# Fitting an antibody Fv to a DUF6455 protein

The binder covers a largely helical surface of a DUF6455 domain-containing protein from Thalassobacter. The patch takes in the N-terminal tail, the helix that follows it, and a later helix that mixes small, hydrophobic and charged side chains. Every structure and outcome here comes from computational prediction of the interface, not from measurement.

Target: MALGDPRLHQDLMNRMAEAQGFDLRAEEAKGTLSAGDTSDMLLRCRGCGDVGGCTKALDAGEVPETCNNESRWDALRAISRM

Starting Fv: VH: EVQLQESGAELMKPGASVKISCKATGYTYTNPFTEWIKQRPGHSLEWIGEIDVVYGNAYYNEKVKGKVTFTADASSNTAYMQLSSLTSEDSAVYYCARWINGEEYWGQGTTLTVSS VL: DIELTQSPATLSVTPGDSVSLSCRASQSVGESLHWYQQKSHESPRLLIKYADILQSGIPSRFSGSGSGTDFTLSINSVETEDFGVYFCQQSDDESVTFGGGTKLDIK

The two are predicted to dock like this:
């Protein structure tokens, strides 16, 4: 299966972060995301099997129930509680 | 500001190999993929493929199988494209590009001339 | 691969004219169709992404429309800086493809 459009998927990652109260640029600046983390997240997102479902949820102001990057979102949420 | 600087023009003989570089400067939270595009004189643009500069994972257009190899140096944020077994069909301008946070950045292009 | 056919091949106009450039895909690309401008001796520049979203810094006289297989780039009141070649590009397939281009020339 071909990788998804990097422009679309970078937008979806930013929207996904915003929906959960994160700014990915800010997390990178704080050091809670490395360049490697960002690369991994984008590749996982570009390989998503349900772009339509993700887009619909975000359009409705909801967080998608499943995401290839869920463990990364979990890590960022855990850091933010500290 | 993100800038992409490509290596200089190359004049090569058929059968040789050449390596073109693309150095990115001006960090942000980023898309780590560098795209490579070919443009022959009088022709349209042709996507060659992309490489993740951080981990070196490369993805190629099916049409360039065996012709092109991508590598990268994460510490210098530099992508490389090697072309092998050069023919006159490889004579073109080669661009690198990156799509970062809704903005698109292009190198200045590297002109490759393959002449006997 | 998805073939993109651009028409006309060349369009000669006087500054101030309004023009439309066509791009037709051999199969549906949804809205994953983008427009580029390339001036002589320059790198391509993205104008419109996803059929109708104007790229940052691009003048509002440029607009895009269409979905599926038929797409249009419109330039309202062409300026002298707009002359060059315009390419469409699709990203809804395993490999990215570009159209053959439309040259916008001064009459």
């Amino acid at each position: 299966m071909a990788l998804g459009d990097p422009r679309l998927h970078q937008d979806l990652m930013n929207r996904m972060a915003e929906a959960q109260g994160f700014d990915l640029r800010a997390e990178e600046a704080k050091g809670t995301l490395s360049a490697g983390d960002t690369s991994d997240m984008l590749l996982r997102c570009r390989g998503c099997g349900d772009v339509g479902g993700c887009t619909k949820a975000l359009d409705a102001g909801e967080v998608p129930e499943t995401c290839n990057n869920e463990s990364r979102w979990d890590a960022l949420r855990a850091i933010s509680r500290m | 500001e993100v800038q992409l600087q490509e290596s200089g023009a190359e004049l090569m003989k058929p059968g040789a190999s050449v390596k073109i570089s693309c150095k990115a400067t001006g960090y942000t939270y980023t898309n780590p993929f560098t795209e490579w595009i070919k443009q022959r004189p009088g022709h349209s643009l042709e996507w060659i493929g992309e490489i993740d500069v951080v981990y070196g994972n490369a993805y190629y257009n099916e049409k360039v199988k065996g012709k092109v190899t991508f590598t990268a140096d994460a510490s210098s944020n530099t992508a490389y494209m090697q072309l092998s077994s050069l023919t006159s069909e490889d004579s073109a301008v080669y661009y690198c590009a990156r799509w970062i946070n809704g903005e698109e950045y292009w190198g200045q292009g590297t002109t490759l001339t393959v002449s006997s | 691969d998805i073939e993109l056919t651009q028409s006309p091949a060349t369009l000669s106009v006087t500054p101030g004219d309004s023009v439309s450039l066509s791009c037709r895909a051999s199969q549906s690309v949804g809205e994953s169709l983008h427009w580029y401008q390339q001036k002589s001796h320059e790198s391509p520049r993205l104008l419109i992404k996803y059929a109708d979203i104007l790229q940052s810094g691009i003048p509002s006289r440029f607009s895009g429309s269409g979905s599926g297989t038929d797409f249009t780039l419109s330039i309202n009141s062409v300026e002298t800086e707009d002359f060059g070649v315009y390419f469409c590009q699709q990203s809804d397939d395993e490999s990215v493809t570009f159209g053959g281009g439309t040259k916008l020339d001064i009459k």

Binder residues are labelled HC (heavy chain) or LC (light chain), and unlabelled residues belong to the target. Numbering is sequential along each chain. Each trial mutates the reference, meaning the best design so far.

## Around the rim of the site

Trial 1 pairs HC Y55K with LC K49H. HC Tyr55, in CDR-H2, rests on Gly36, while the framework residue LC Lys49 has no lasting contact. The predicted binding verdict is favorable, and the variant becomes the reference. In a shifted pose, HC Lys55 lies along Gly36 and Ser39 and forms a salt bridge with Asp40, and LC His49 packs against Arg7. HC Trp99 also gains a hydrogen bond to Gln10. Adding positive charge near an aspartate and removing it near an arginine could both help.

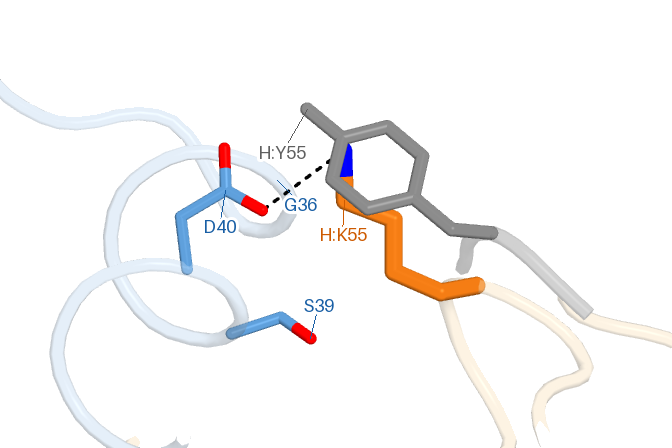
HC Y55K beside Gly36, Ser39 and Asp40, with the old side chain gray, the new one orange and target residues blue. These views use one predicted model apiece and draw its polar contacts as dashes; a bond that most other predictions lack is treated as absent in the text.

Trial 2 makes LC Y50I and LC E94D, where the tyrosine packs on Leu8 and the glutamate on Ala2. Seemingly, the variant's predicted affinity is lower than that of the reference. Both smaller replacements only graze their partners, which suggests lost packing.

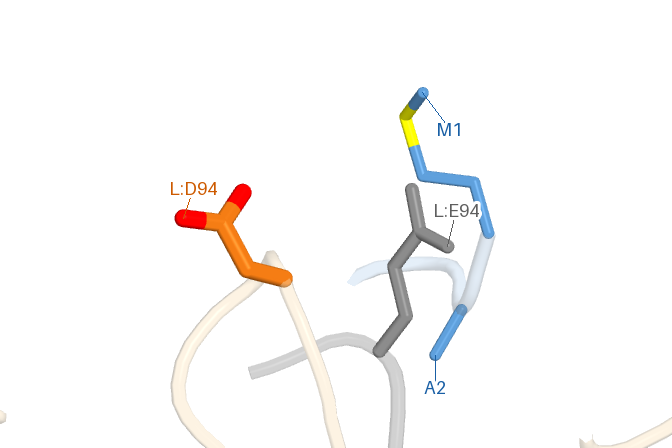
LC E94D near Met1 and Ala2.

Trial 3 combines HC Y27V, I100V and E104D. HC Tyr27 brushes Arg25 and Glu28, HC Ile100 brushes Gln10, and HC Glu104 forms a salt bridge with Arg7. The variant is expected to bind much less strongly. Neither valine holds a contact, but HC Asp104 keeps the bridge, so the contacts do not readily explain so large a drop.

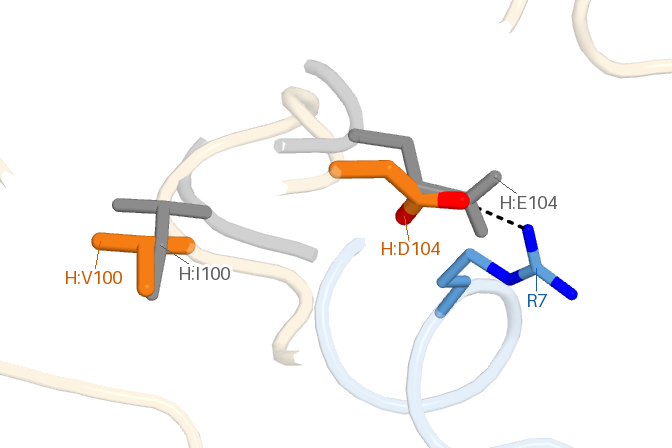
HC E104D and I100V with Arg7.

Trial 4 introduces HC Y29K, E50H and V54L. HC Tyr29 packs on Glu28, Ser34 and Ala35 and hydrogen-bonds to the backbone of Leu33 and Ser34. HC Glu50 pairs with Arg46, and HC Val54 touches Ala35. Bearing these mutations, the binder is predicted to bind far less strongly. No reliable pose emerges, though losing an aromatic contact and a charge pair together is a plausible cause.

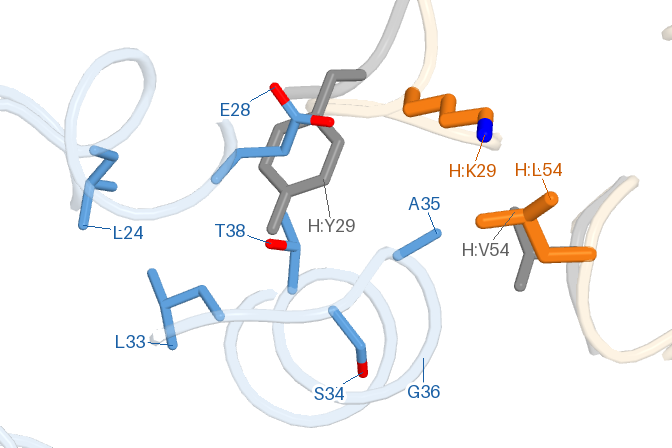
HC Y29K and V54L laid onto the reference pose, near Glu28, Ser34 and Ala35.

## CDR-H3 and the first helix

Trial 5 makes HC K55Y, HC W99L and LC E94W. HC Lys55 bridges to Asp40, and LC Glu94 touches Ala2. HC Trp99 spreads over Arg7, Gln10 and Asp11, hydrogen-bonding to Gln10 and the Arg7 backbone. Compared with the reference, this set is predicted to reduce affinity sharply. The complex cannot be placed with confidence. Leucine lacks tryptophan's broad face and polar NH, which may contribute.

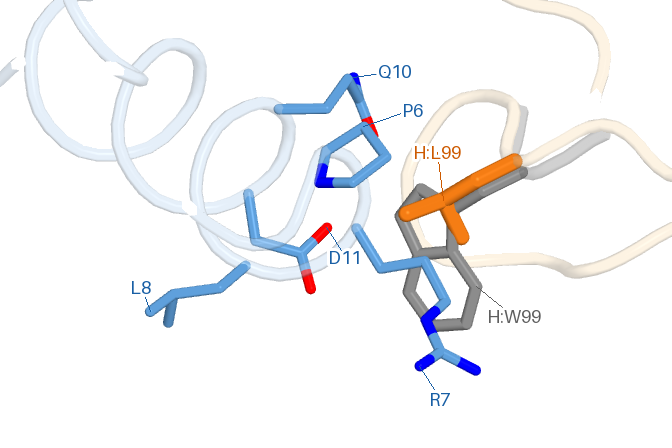
HC W99L laid onto the reference pose, beside Arg7, Gln10 and Asp11.

Trial 6 couples HC K55Y with HC W99F, again replacing the partners of Asp40 and the first helix. The computed binding verdict is strongly unfavorable. HC Tyr55 bonds to the Gly36 backbone and packs on Ser39 and Asp40 without a charge pair. HC Phe99 touches only Arg7, hinting that a ring with no polar group poorly suits this polar patch.

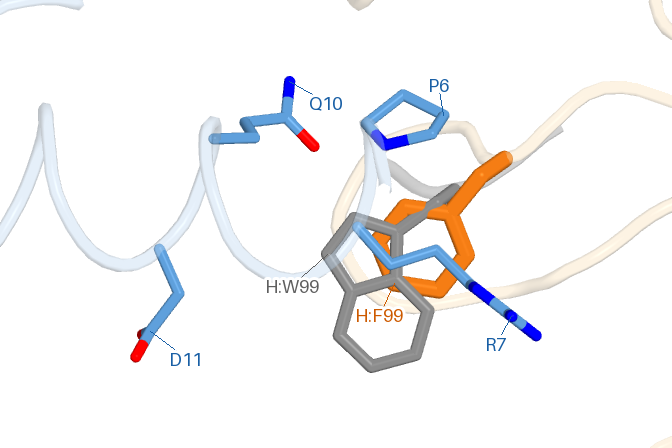
HC W99F facing Pro6, Arg7, Gln10 and Asp11.

Trial 7 makes HC T30N and W99A, both at residues that hydrogen-bond to Gln10. The variant's modelled affinity appears far lower than the reference's. HC Asn30 still bonds to Gln10, while HC Ala99 has only Arg7 packing and a backbone bond to Gln10. Removing the large ring seems the likelier cause.

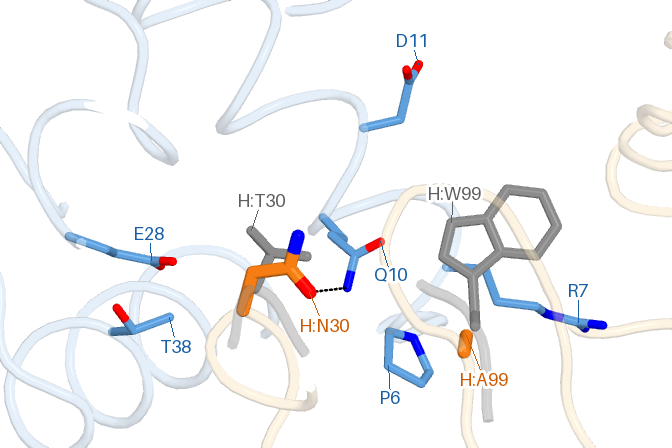
HC T30N and W99A with Arg7, Gln10 and Asp11.

Trial 8 combines HC E104N, LC Y50E and LC E94G, whose original side chains meet Arg7, Leu8 and Ala2, respectively. The prediction is that this variant binds much less strongly. HC Asn104 and LC Gly94 lose contact, and LC Glu50 only skims the area around Asp5 and Leu8. The pose shifts, and hydrogen bonds to Gln10 and Ser39 disappear. Neutralizing a partner of Arg7 and placing an acid near Asp5 may both be costly.

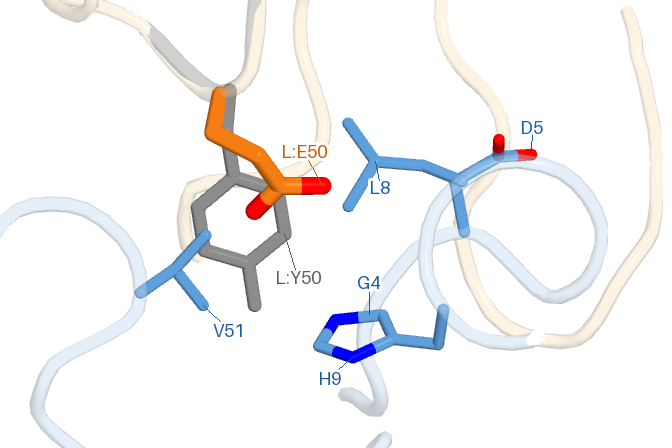
LC Y50E near Asp5, Leu8 and His9, with the old binder laid onto the new pose.

## Where the two chains meet the target

Trial 9 makes HC F33L, HC W99Y and LC D93S. HC Phe33 packs on Leu42 and Arg46, HC Trp99 covers Arg7, Gln10 and Asp11, and LC Asp93 has no regular partner. With these mutations, the binder is predicted to bind more strongly, and it becomes the reference. HC Leu33 sits against Pro6 and Leu42, and LC Tyr50 gains a hydrogen bond to Asp5. HC Tyr99 covers the same three residues as tryptophan and bonds to Asp11. Unlike phenylalanine, it combines a ring with a hydrogen-bond donor, which may suit this patch, although its share of the gain is unknown.

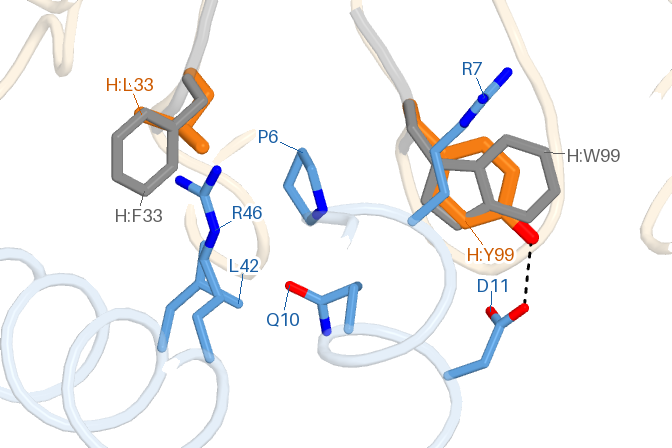
HC W99Y and F33L among Pro6, Arg7, Gln10, Asp11 and Leu42.

Trial 10 introduces HC Y99A, LC Y50F and LC E94Y. HC Tyr99 bonds to Asp11, LC Tyr50 bonds to Asp5 and packs on Leu8, and LC Glu94 bonds to the Ala2 backbone. Together, the mutations are predicted to reduce affinity greatly. No dependable pose is found, perhaps because the groups making all three hydrogen bonds are replaced at once.

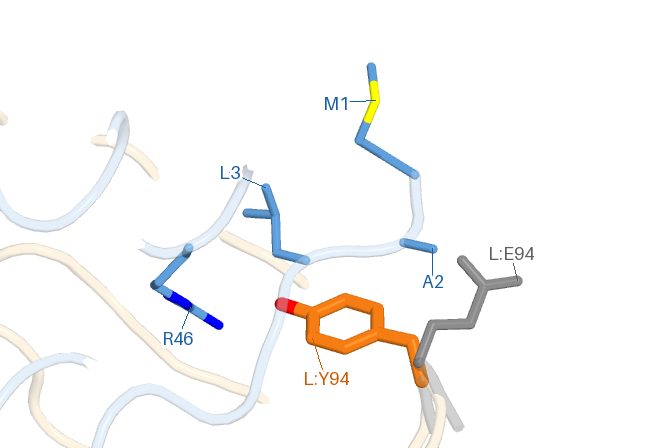
LC E94Y laid onto the reference pose, near Met1, Ala2 and Leu3.

Trial 11 pairs HC L33K with LC Q89R. The leucine packs on Pro6 and Leu42, and the glutamine hydrogen-bonds to Arg7. The predicted binding verdict is heavily unfavorable. The binder adopts a different pose, with HC Lys33 out of contact and LC Arg89 close to Arg7. Like-charge repulsion and lost hydrophobic packing are both plausible reasons.

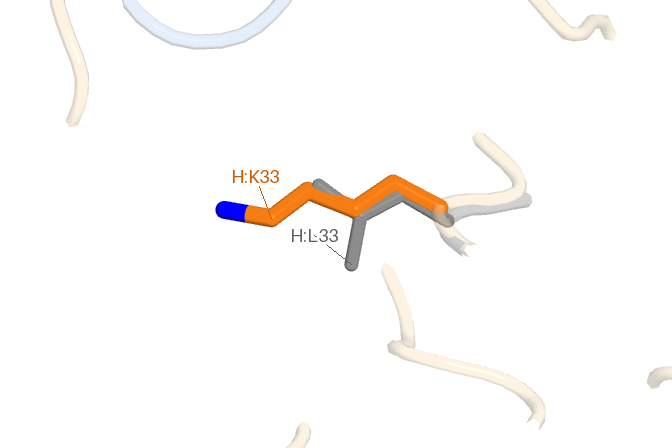
HC L33K, with the old binder laid onto the new pose and no target residue near enough to draw.

Trial 12 combines HC Y99N, HC G102F and LC S91D. HC Tyr99 lies across the first helix, HC Gly102 grazes Asp11, and LC Ser91 hydrogen-bonds to Asp5. Predicted affinity seems far lower than for the reference. The pose is too uncertain to read, but asparagine offers little packing surface, and LC Asp91 could repel Asp5.

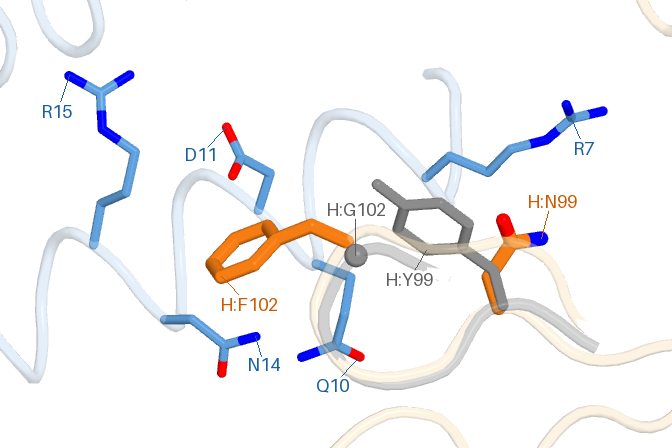
HC Y99N and G102F near Arg7, Gln10, Asp11 and Asn14.

## The heavy-chain loops and neighboring light-chain sites

Trial 13 makes HC Y27R, D52E and G102F. HC Tyr27 now packs on Arg25, HC Asp52 hydrogen-bonds to Ser39, and HC Gly102 sits lightly against Asp11. The variant is expected to bind far less strongly. HC Glu52 keeps its bond and HC Phe102 packs on Asp11 and Asn14, but HC Arg27 finds no partner. The pose shifts, taking LC His49 off Arg7. Added bulk or repulsion from Arg25 may displace the binder.

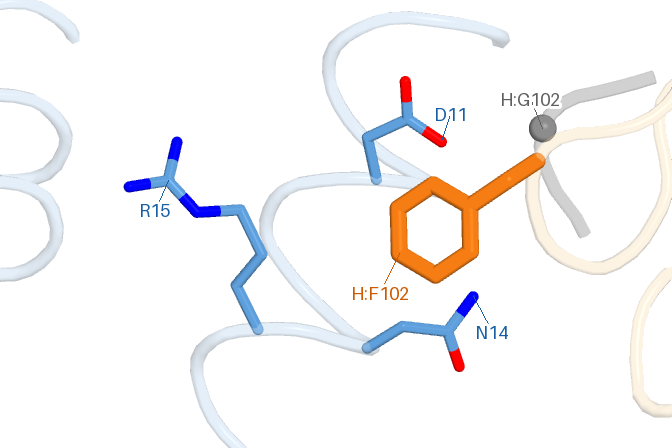
HC G102F beside Asp11, Asn14 and Arg15.

Trial 14 introduces HC P32S, HC N101Y and LC Y50S. HC Pro32 packs on Ser39, HC Asn101 grazes Asn14, and LC Tyr50 engages Asp5 and Leu8. Carrying these mutations, the binder has stronger predicted binding and becomes the reference. HC Tyr101 packs on Arg25, a contact that HC Tyr27 gives up, while the two serines touch little or nothing. New hydrogen bonds join LC His34 to Asp5, LC His49 to Asp11, and the HC Tyr99 backbone to Gln10. These bonds may outweigh the packing lost, including some on Ala35 and Leu42.

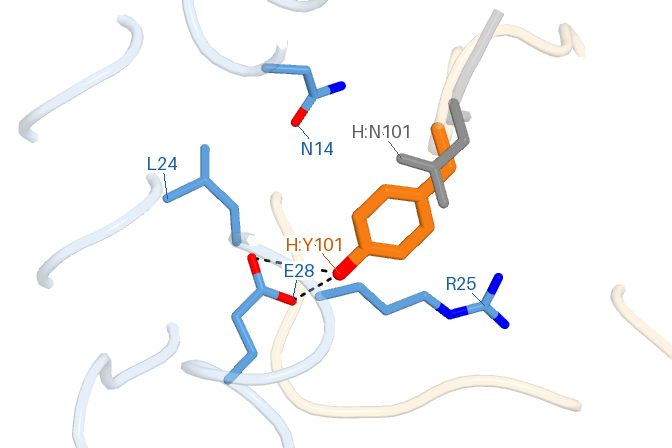
HC N101Y near Asn14, Leu24, Arg25 and Glu28.

Trial 15 makes HC K55Y, LC H49K and LC E94W. HC Lys55 pairs with Asp40, LC His49 packs on Arg7 and Leu8 while bonding to Asp11, and LC Glu94 touches Met1 and Ala2. Relative to the reference, these mutations are predicted to reduce affinity. HC Tyr55 hydrogen-bonds to Asp40, and LC Trp94 scarcely reaches the tail. LC Lys49 forms a salt bridge with Asp11 but loses its packing, and LC His34 releases Asp5. The new charge pair apparently cannot offset the losses.

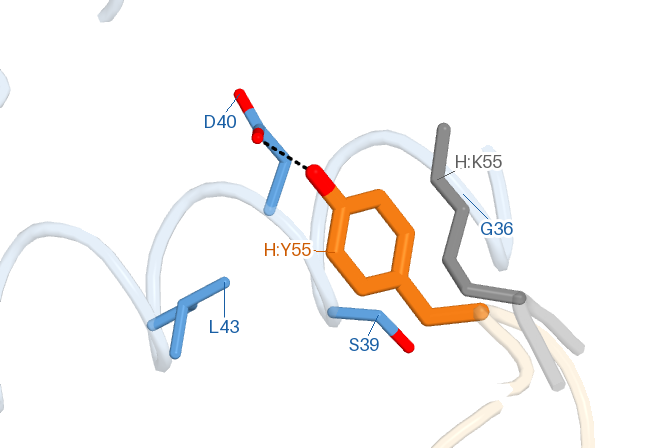
HC K55Y beside Gly36, Ser39, Asp40 and Leu43.

Trial 16 pairs HC Y59V with HC Y99V. The first tyrosine packs on Leu3, and the second spans Arg7, Gln10 and Asp11. The modelled binding verdict is very unfavorable. HC Val59 loses contact and HC Val99 reaches only Arg7, so valine is probably too short to replace these rings.

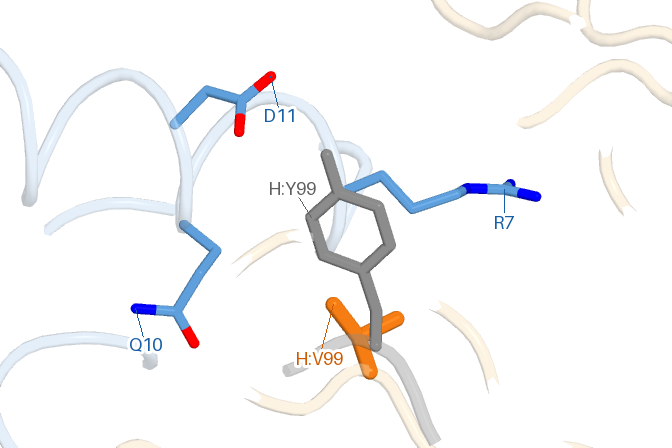
HC Y99V facing Arg7, Gln10 and Asp11.

Trial 17 combines HC T30S, K55Y and Y99L. HC Thr30 now bonds to Glu28 through its backbone, HC Lys55 pairs with Asp40, and HC Tyr99 bonds to Gln10 and Asp11. The variant's computed affinity is seemingly lower than the reference's. HC Ser30 keeps the backbone bond, but the Asp40 bridge goes, as do both bonds to Asp11 from HC Tyr99 and LC His49. HC Leu99 packs on Pro6, Arg7 and Gln10, and HC Glu35 gains a salt bridge with Arg7, which may soften the loss.

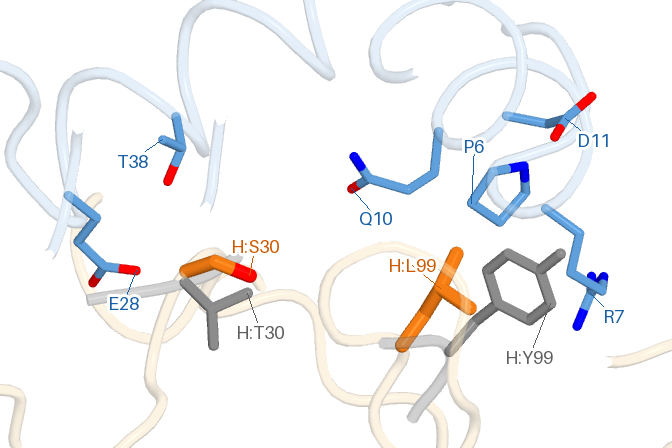
HC Y99L and T30S with Pro6, Arg7, Gln10 and Glu28.

Trial 18 makes HC T30H and K55L, at the residues that bond to Glu28 and bridge to Asp40. The variant is predicted to bind about as strongly as the reference, which stays in place. HC His30 preserves the backbone bond, which needs no particular side chain. HC Leu55 packs on Ser39 and Asp40, suggesting that packing can stand in for the salt bridge.

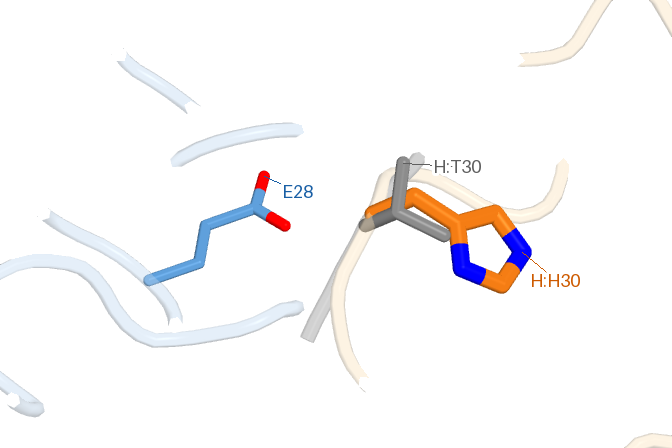
HC T30H next to Glu28.

## The interface as a whole

The best design comes from trial 14 and carries HC P32S, F33L, Y55K, W99Y and N101Y with LC K49H, Y50S and D93S. Its interface is modelled with confidence, and its predicted binding is far better than that of the starting Fv.

Final Fv: VH: EVQLQESGAELMKPGASVKISCKATGYTYTNSLTEWIKQRPGHSLEWIGEIDVVKGNAYYNEKVKGKVTFTADASSNTAYMQLSSLTSEDSAVYYCARYIYGEEYWGQGTTLTVSS VL: DIELTQSPATLSVTPGDSVSLSCRASQSVGESLHWYQQKSHESPRLLIHSADILQSGIPSRFSGSGSGTDFTLSINSVETEDFGVYFCQQSDSESVTFGGGTKLDIK

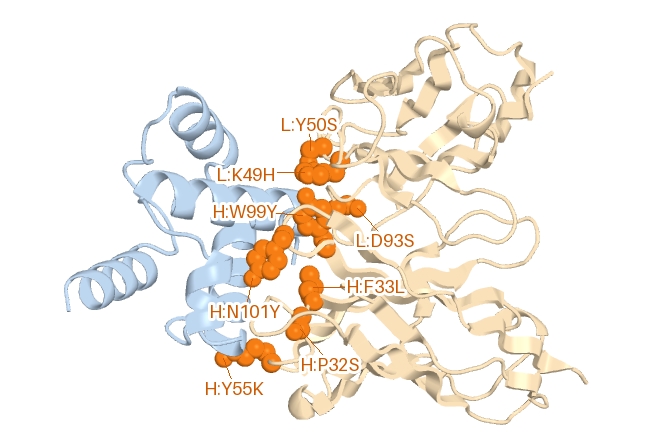
The final complex, with the target pale blue, the binder pale orange and side chains that differ from the start as orange spheres.

Since every trial changes several residues, preferences at single positions are inferences. The predictions favor surrounding Arg7 with an acid, HC Glu104, and neutral polar partners: LC His34, Tyr36 and Gln89. At HC position 99 they favor a large ring with a hydrogen-bond donor, tyrosine or tryptophan, lying across Arg7, Gln10 and Asp11. LC His49 also meets Asp11, while LC Ser91 and His34 hold Asp5.

Along the later helix, the favored design pairs HC Glu50 with Arg46, HC Asp52 with Ser39 and HC Lys55 with Asp40, although leucine appears tolerable at that last position. Packing completes the site, with HC Leu33 on Pro6, HC Val54 on Ala35, HC Tyr59 on Leu3, HC Tyr29 on Glu28, HC Tyr101 on Arg25 and LC Glu94 on the tail.

The predictions argue against positive charge beside Arg7, acids beside Asp5, bulk at HC position 102, and small or purely hydrophobic side chains at HC position 99.